# Designing a nanobody against a lipoyl-binding domain-containing protein

The starting design is a 122-residue nanobody that sits against the strands and loops of its target, a lipoyl-binding domain-containing protein, using all three CDRs and part of its framework. The structures and binding outcomes described here all come from computation, and none has been measured.

The target, possibly one domain of the full protein: MPFMYELTLAPGEPEYTFVQQLVPVGTLVSTGQPVATLTDGAMEYHVPAPRQGLIVQWFVEHGGRVAGNDGLARIVCEGEAEEVPPASPMRLG

The starting binder: QWQLVESGGGLVQAGGSLRLSCTASGFTFSESYMGWYRQTAGNEREWVAAIAPDGSTAYADSVKGRFTISRDNAKNTVYLQMNSLKPEDTAVYYCAAADLRRRVKSSDLDYWGQGTPVTVSS

Predicted structure:
Amino acid sequence: MPFMYELTLAPGEPEYTFVQQLVPVGTLVSTGQPVATLTDGAMEYHVPAPRQGLIVQWFVEHGGRVAGNDGLARIVCEGEAEEVPPASPMRLG
Amino acid sequence: QWQLVESGGGLVQAGGSLRLSCTASGFTFSESYMGWYRQTAGNEREWVAAIAPDGSTAYADSVKGRFTISRDNAKNTVYLQMNSLKPEDTAVYYCAAADLRRRVKSSDLDYWGQGTPVTVSS
């Protein structure tokens, strides 16, 4: 049964600048797949998808500010509706 | 009130084609996720294809290259063109919608049609 969820940053994450969407709307992503790049001004980070699913909407674009608990995208996935864990950005480099 | 009505199902020989339609009313169609799903007796519904408001599409591996989803926002209609049909495609086909303007943390897709049966004979 399909459900949709918002890809959100984990609570307590600092404020980042959204650098880019790595995949467009309409992309099927795998669990753990990087879908966005963020920066804190010093480093870049990837945001992994918490679950496999289809990206149907982006809420942020280049230059947007995002922090803990903020939603980045909406994803439609298969399975029963359940709470999907938030994403923790992973530092590059 | 949201309403989705499927049509275009029927009996077709293997290798044949059908075009399903799903007409929506009662919501802003151009801002909606639309998807096709199918179900055989005793099984869970299976995702088939999806189309986003911007026209981007995605397909299940089992139908890639054979099925095409499209939308006509002027007619509030989503289509599923099914080519090279196989007996395994026999199912009741459902369209589903989600209003992407509304922010929710997580939810089931709330808007479903009644389904249109498709039978592919050998």
């Amino acid at each position: 049964m399909p459900f949709m969820y918002e890809l959100t940053l984990a609570p307590g994450e600092p404020e980042y600048t959204f650098v880019q969407q790595l995949v467009p709307v309409g992309t099927l992503v795998s669990t753990g797949q990087p879908v966005a790049t963020l920066t804190d001004g010093a480093m870049e980070y990837h945001v992994p998808a918490p679950r496999q699913g289809l990206i149907v909407q982006w809420f942020v674009e280049h230059g947007g500010r995002v922090a803990g608990n903020d939603g980045l995208a909406r994803i439609v996935c298969e399975g029963e509706a359940e709470e999907v864990p938030p994403a923790s950005p992973m530092r590059l480099g | 009130q949201w309403q989705l009505v499927e049509s275009g199902g029927g009996l077709v020989q293997a290798g044949g084609s059908l075009r399903l339609s799903c007409t929506a009313s009662g919501f802003t169609f151009s801002e909606s996720y639309m998807g096709w799903y199918r179900q055989t007796a005793g099984n869970e519904r299976e995702w088939v294809a999806a189309i986003a408001p911007d026209g981007s599409t995605a397909y299940a591996d089992s139908v890639k290259g054979r099925f095409t989803i499209s939308r006509d926002n002027a007619k509030n209609t989503v289509y599923l063109q099914m080519n090279s049909l196989k007996p395994e495609d026999t199912a009741v086909y459902y369209c589903a919608a989600a209003d992407l303007r509304r922010r929710v943390k997580s939810s089931d897709l709330d808007y479903w049609g009644q389904g249109t049966p498709v039978t592919v004979s050998s």

Numbering runs sequentially along each chain, not by an antibody scheme. In CDR3, binder K105 and S107 pair backbone to backbone with target E6 and M4, binder R103 forms a salt bridge with target E6, and binder L100 rests on target V56. Binder Y33 in CDR1 lies against target V56 and V76, while CDR2 meets target V25 and L54. Binder Y37, L109 and W112 gather around target P2. Each round makes one or more swaps in the running best and is compared with it.

1. What does A52L do in CDR2? It is predicted to boost binding. The alanine only grazes target V25, whereas leucine lies against both V25 and V56, so the longer nonpolar side chain probably fills spare room beside the two valines. Elsewhere, the backbone of binder W47 gains a hydrogen bond to target E78, and that of binder V104 loses one to target E6. A52L enters the running best.

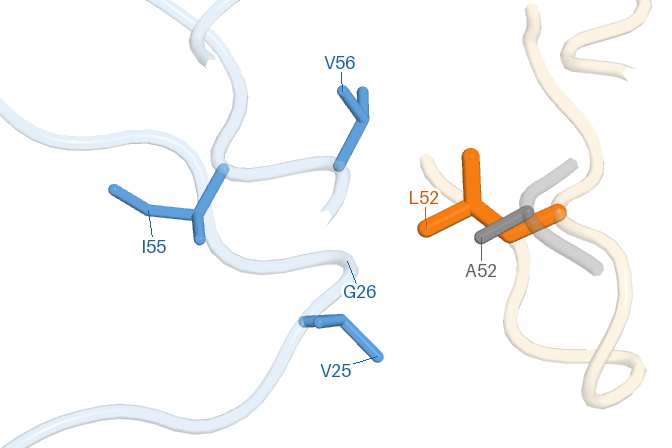
A52L beside target V25 and V56, with the old side chain gray, the new one orange and target residues blue. Each close-up shows one of several predicted models, with close polar atoms joined by dashes; the discussion ignores those that don't recur across predictions.

2. How does L100V fare in CDR3? The variant is expected to be a much weaker binder. Valine keeps the backbone hydrogen bonds to target Q57 and R74, but it rests on Q57 and gives up leucine's contact with V56. Being one carbon shorter, it may lack the reach. Binder W47 also comes off target L28, although binder V104 regains its bond to target E6. L100 stays.

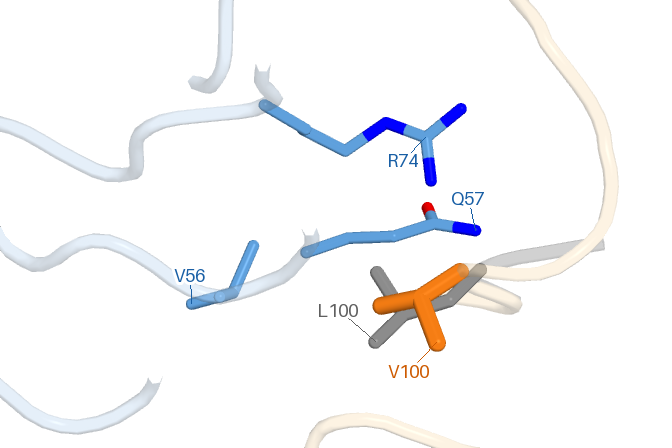
L100V with target V56, Q57 and R74.

3. What happens with L52R? This swap is expected to reduce affinity sharply. Leucine covers target V25 and V56, while the arginine variant has no reliable placement. A plausible reading is that two valines offer a charged group nothing in return for the water it must shed. The running best keeps L52.

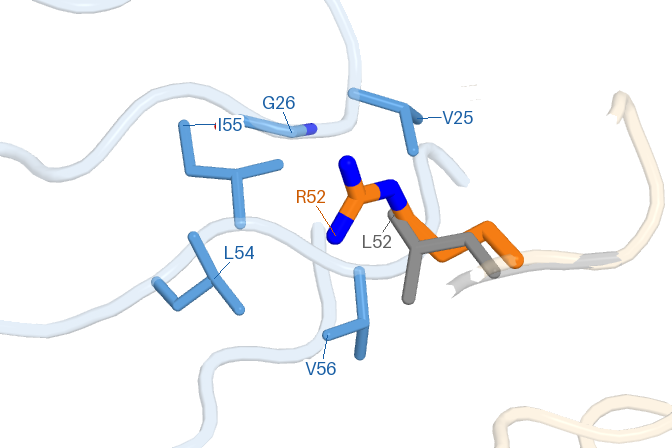
L52R near target V25, L54 and V56.

4. What is the effect of L109D, late in CDR3? It is predicted to diminish binding greatly and is dropped. Leucine sits against the ring of target P2. The new complex is too uncertain to read, but a short, charged aspartate is probably a poor partner for that nonpolar ring.

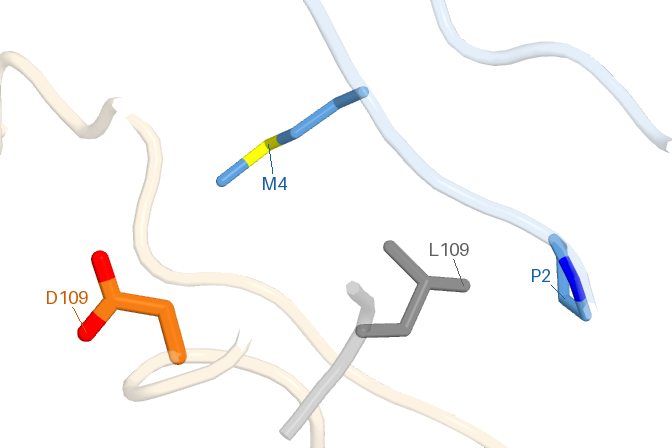
L109D near target P2 and M4, with the variant laid onto the earlier design's pose.

5. How does the design respond to Y33I in CDR1? A far weaker binder is expected, so Y33 remains. Tyrosine spans target V56 and V76, and no dependable arrangement emerges with isoleucine. Since isoleucine is itself hydrophobic, the reach or flat shape of the ring may be what counts.

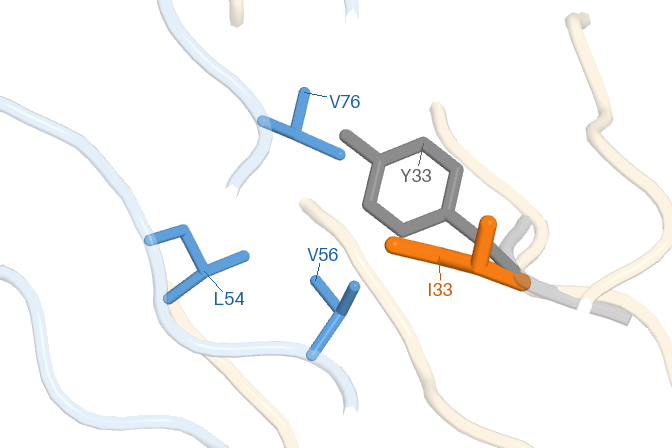
Y33I with target L54, V56 and V76.

6. Does D108L in CDR3 change anything? Predicted affinity stays about the same. Aspartate only brushes target P2, F3 and A81, and leucine does likewise, adding a faint touch on M1. Neither side chain seems engaged enough for its chemistry to matter much. The running best retains D108.

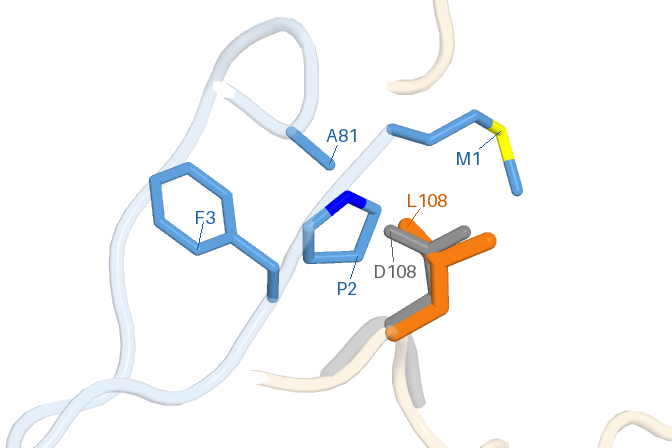
D108L beside target M1, P2, F3 and A81.

7. What comes of L100H? It is expected to reduce affinity greatly and is set aside. Leucine contacts target V56 while its backbone bonds to target Q57 and R74. The histidine variant cannot be placed with confidence, so it is only an inference that a flat, polar ring suits this spot less than an aliphatic chain.

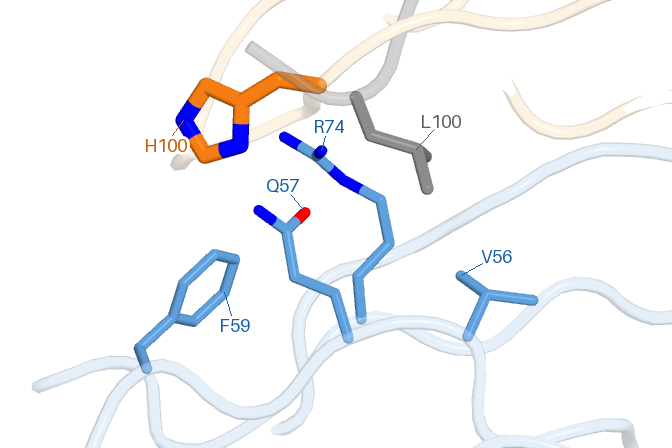
L100H near target V56, Q57 and R74, with the variant overlaid on the earlier pose.

8. What do A58L and S107N do together? The pair is predicted to diminish binding severely. Beforehand, binder A58 in CDR2 touches target L54, and binder S107 in CDR3 pairs with the backbone of target M4. The new contacts are uncertain. Either larger side chain might crowd a close fit, but this round cannot say which, and neither swap is kept.

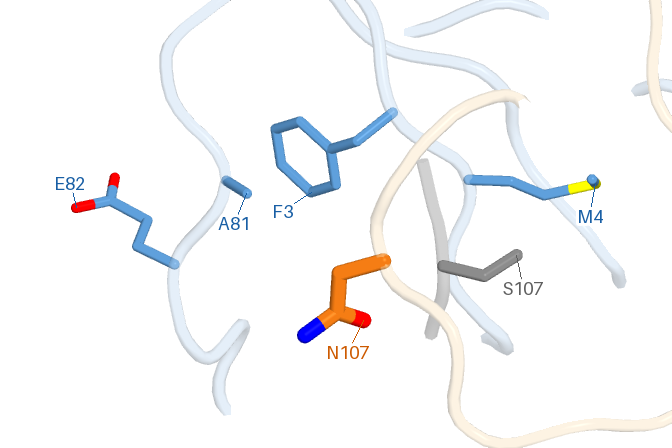
S107N with target F3, M4, A81 and E82.

9. How does L100I, an exchange of isomers, turn out? The variant is expected to be a weaker binder. Isoleucine leans on target R74 in place of V56 and keeps the backbone bond to Q57 but not the one to R74. Binder V104 recovers its bond to target E6. With size unchanged, branching next to the backbone probably points the side chain away from target V56. Leucine is retained.

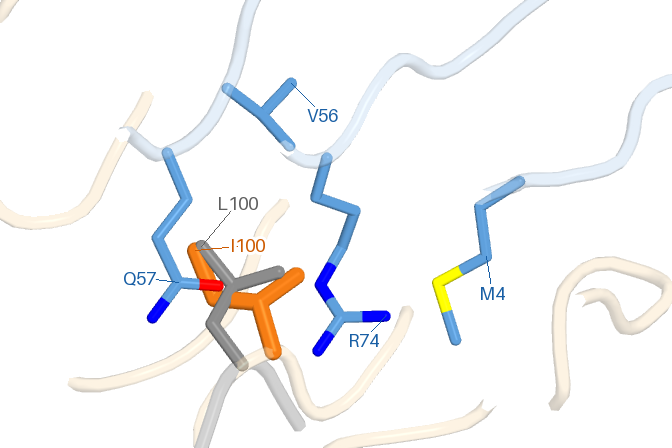
L100I among target M4, V56, Q57 and R74.

10. What follows from R103F in CDR3? It is expected to reduce affinity substantially. Arginine lies along target E6 and F59 and forms a salt bridge with E6, whereas phenylalanine scarcely reaches target E6 and R74. The swap removes a positive charge from beside target R74, but the lost bridge and packing apparently outweigh that relief. R103 stays.

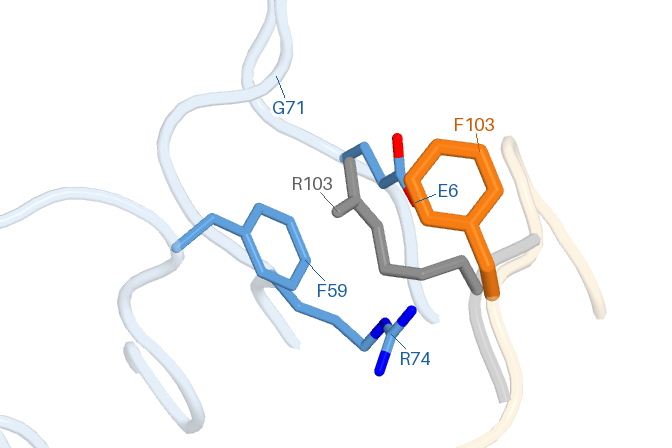
R103F with target E6, F59 and R74.

11. What if S56K accompanies R103F? This combination is predicted to diminish binding greatly and is discarded. In CDR2, lysine settles on target V25, which serine only skims in the running best. Phenylalanine now rests on target E6 but has no salt bridge or contact with F59, and binder S106 comes off target Y5. Given round 10, R103F could account for the decline, and the lysine does not make up for it.

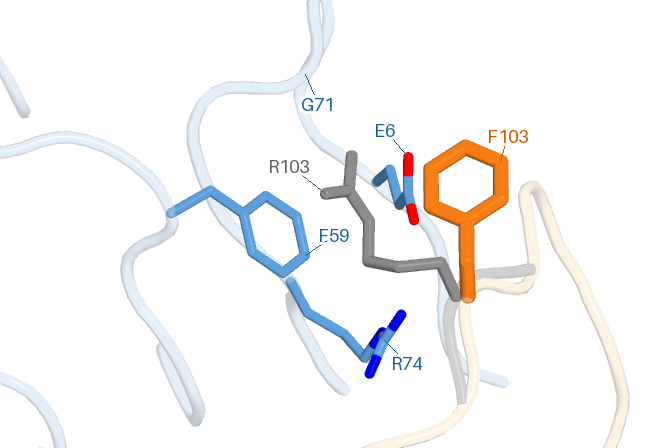
R103F near target E6, F59, G71 and R74.

12. Where does L100Y lead? The result is expected to be a much weaker binder, and L100 carries on. Leucine fits against target V56, but the tyrosine variant yields no trustworthy structure for comparison. Its large, rigid ring may be hard to accommodate while the backbone bonds to target Q57 and R74.

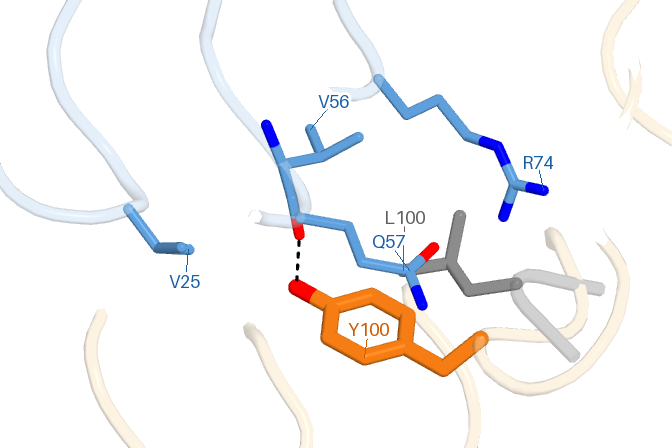
L100Y beside target V25, V56, Q57 and R74.

13. What is the result of Y59N with S106A? Predicted binding is essentially unchanged. Binder Y59 in CDR2 has only a glancing contact with target L28, and asparagine has no consistent one. In CDR3, alanine loses serine's hydrogen bond to the backbone of target M4 but still sits on target Y5. These losses appear minor, unless the two swaps offset each other. Neither is adopted.

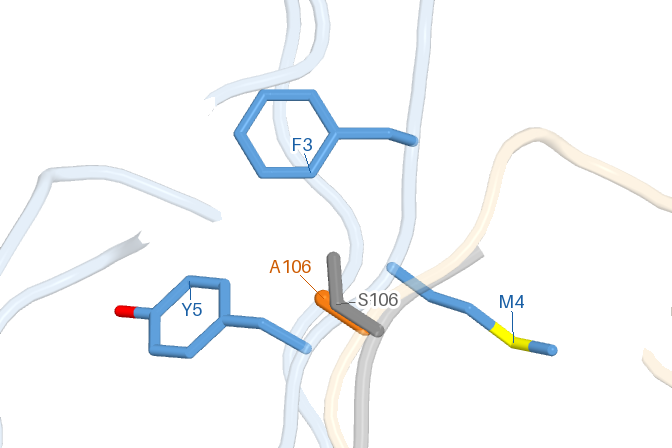
S106A with target F3, M4 and Y5.

14. How do L52Y and R103Q fare as a pair? They are expected to reduce affinity steeply, and both are left behind. They replace the leucine on target V25 and V56 and the arginine bridging to target E6, and the variant's position is unresolved. Tyrosine may be too bulky, and neutral glutamine cannot form a salt bridge, but their effects cannot be separated.

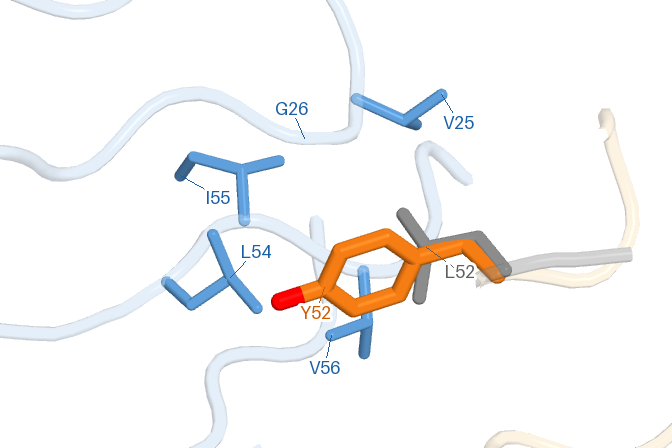
L52Y near target V25, L54 and V56, with the variant superimposed on the earlier pose.

15. What do K105R and L109I bring to CDR3? Together they are expected to enhance affinity. Arginine keeps lysine's backbone pairing with target E6. Isoleucine keeps leucine's contact with target P2, adds packing on F3 and makes a backbone-to-backbone hydrogen bond with P2. This longer pairing along the target's N-terminal stretch may help, although neither swap is tested alone. Both join the running best.

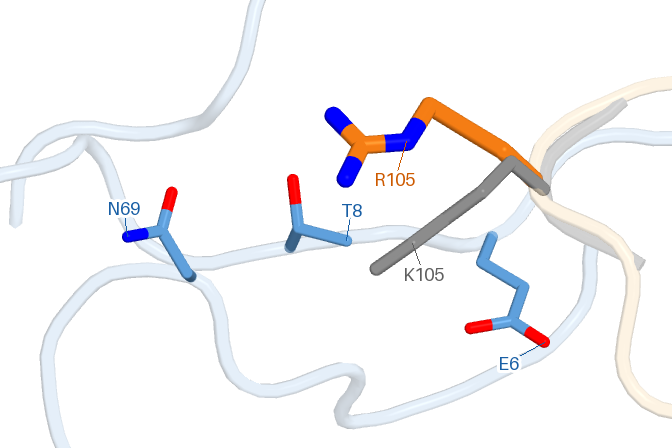
K105R with target E6, T8 and N69.

16. What difference does S106Q make? It is predicted to boost binding. In the running best, serine makes only light contact with target F3, M4 and Y5. Glutamine lies against F3 and Y5 and hydrogen-bonds to the backbone of target E82 and V84. Its length seems to let it cross the aromatic residues and bring its amide to a further loop. Binder E44 ends up near the like-charged target E80, apparently a tolerable cost. S106Q is carried forward.

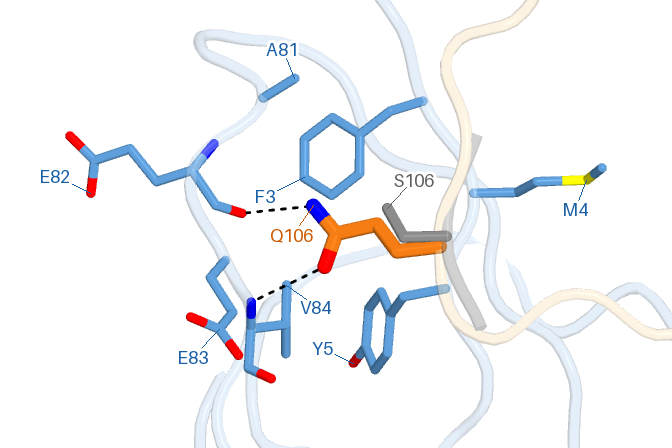
S106Q among target F3, Y5, E82 and V84.

17. What happens when L100T and I109F come together? The variant is expected to be a weaker binder. Threonine holds both backbone bonds but trades target V56 for R74 as its packing partner. Phenylalanine keeps target P2 and F3 and reaches V76, yet loses the contact with M4 and the backbone bond to P2. Binder W47 also leaves target L28. Either swap could be responsible, and the running best takes neither.

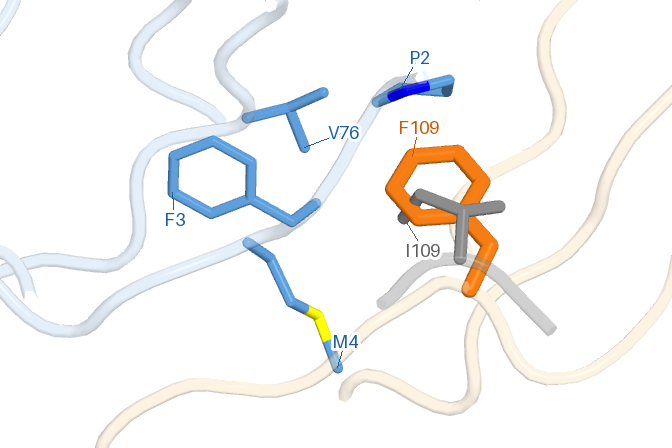
I109F with target P2, F3, M4 and V76.

18. How does Y33V compare with the running best? It is predicted to diminish binding, so tyrosine stays. Valine still meets target V56 but no longer V76, while binder R45 gains a contact with target M1. This supports the idea that the ring serves to span both valines. The contacts do not explain why the decline is milder than with isoleucine in round 5, which starts from an earlier design.

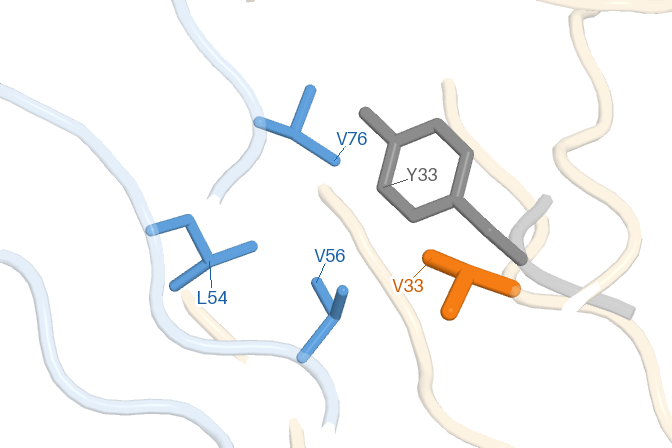
Y33V beside target L54, V56 and V76.

19. What is the outcome of D54Y with Q106I? The pair is expected to reduce affinity greatly and is not kept. The binder shifts on the target. In CDR2, aspartate's faint touch on target V25 gives way to a tyrosine with no lasting contact. Isoleucine merely brushes target T27, losing glutamine's contacts with F3, Y5, E82 and V84. Binder W47 loses its packing on target L28 and its bond to E78, and binder E44 parts from target E80. The missing amide is a plausible cause, but D54Y may contribute.

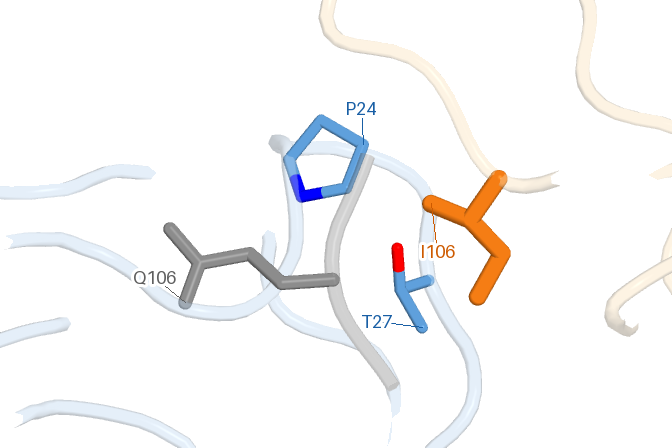
Q106I near target P24 and T27, with the old binder laid onto the new pose.

The overall best is the design from round 16, which carries A52L, K105R, S106Q and L109I. It is expected to be a much stronger binder than the starting design, and its interface is modelled with confidence.

Its sequence: QWQLVESGGGLVQAGGSLRLSCTASGFTFSESYMGWYRQTAGNEREWVAAILPDGSTAYADSVKGRFTISRDNAKNTVYLQMNSLKPEDTAVYYCAAADLRRRVRQSDIDYWGQGTPVTVSS

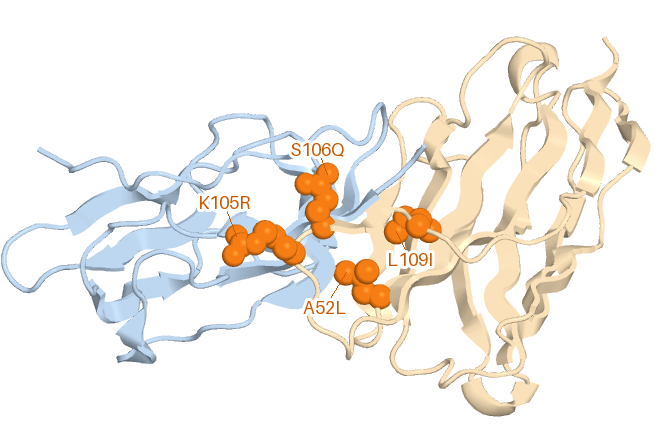
The whole final complex, with the target pale blue, the binder pale orange and the side chains that differ from the start as orange spheres.

For this target, the predictions favor well-fitted nonpolar cover over its V25, V56 and V76, supplied by leucine at binder positions 52 and 100 and tyrosine at 33. Shape appears to matter as well as hydrophobicity, since even isoleucine falls short at 100. They also favor a CDR3 whose backbone pairs with target P2, M4 and E6, with arginine at binder position 103 for the salt bridge and glutamine at 106 to lie on target F3 and Y5 while bonding to the loop beyond. Binder R105 and I109 are favored as a pair. Binder positions 59 and 108 seem to contribute little and tolerate the swaps tried.

On the binder, the predictions argue against arginine at 52, aspartate at 109, rings or β-branched residues at 100, smaller aliphatic residues at 33 and giving up the salt bridge at 103. Enlarging 58 and 107 together is also disfavored, as is combining tyrosine at 54 with isoleucine at 106, though the share of each swap is unknown.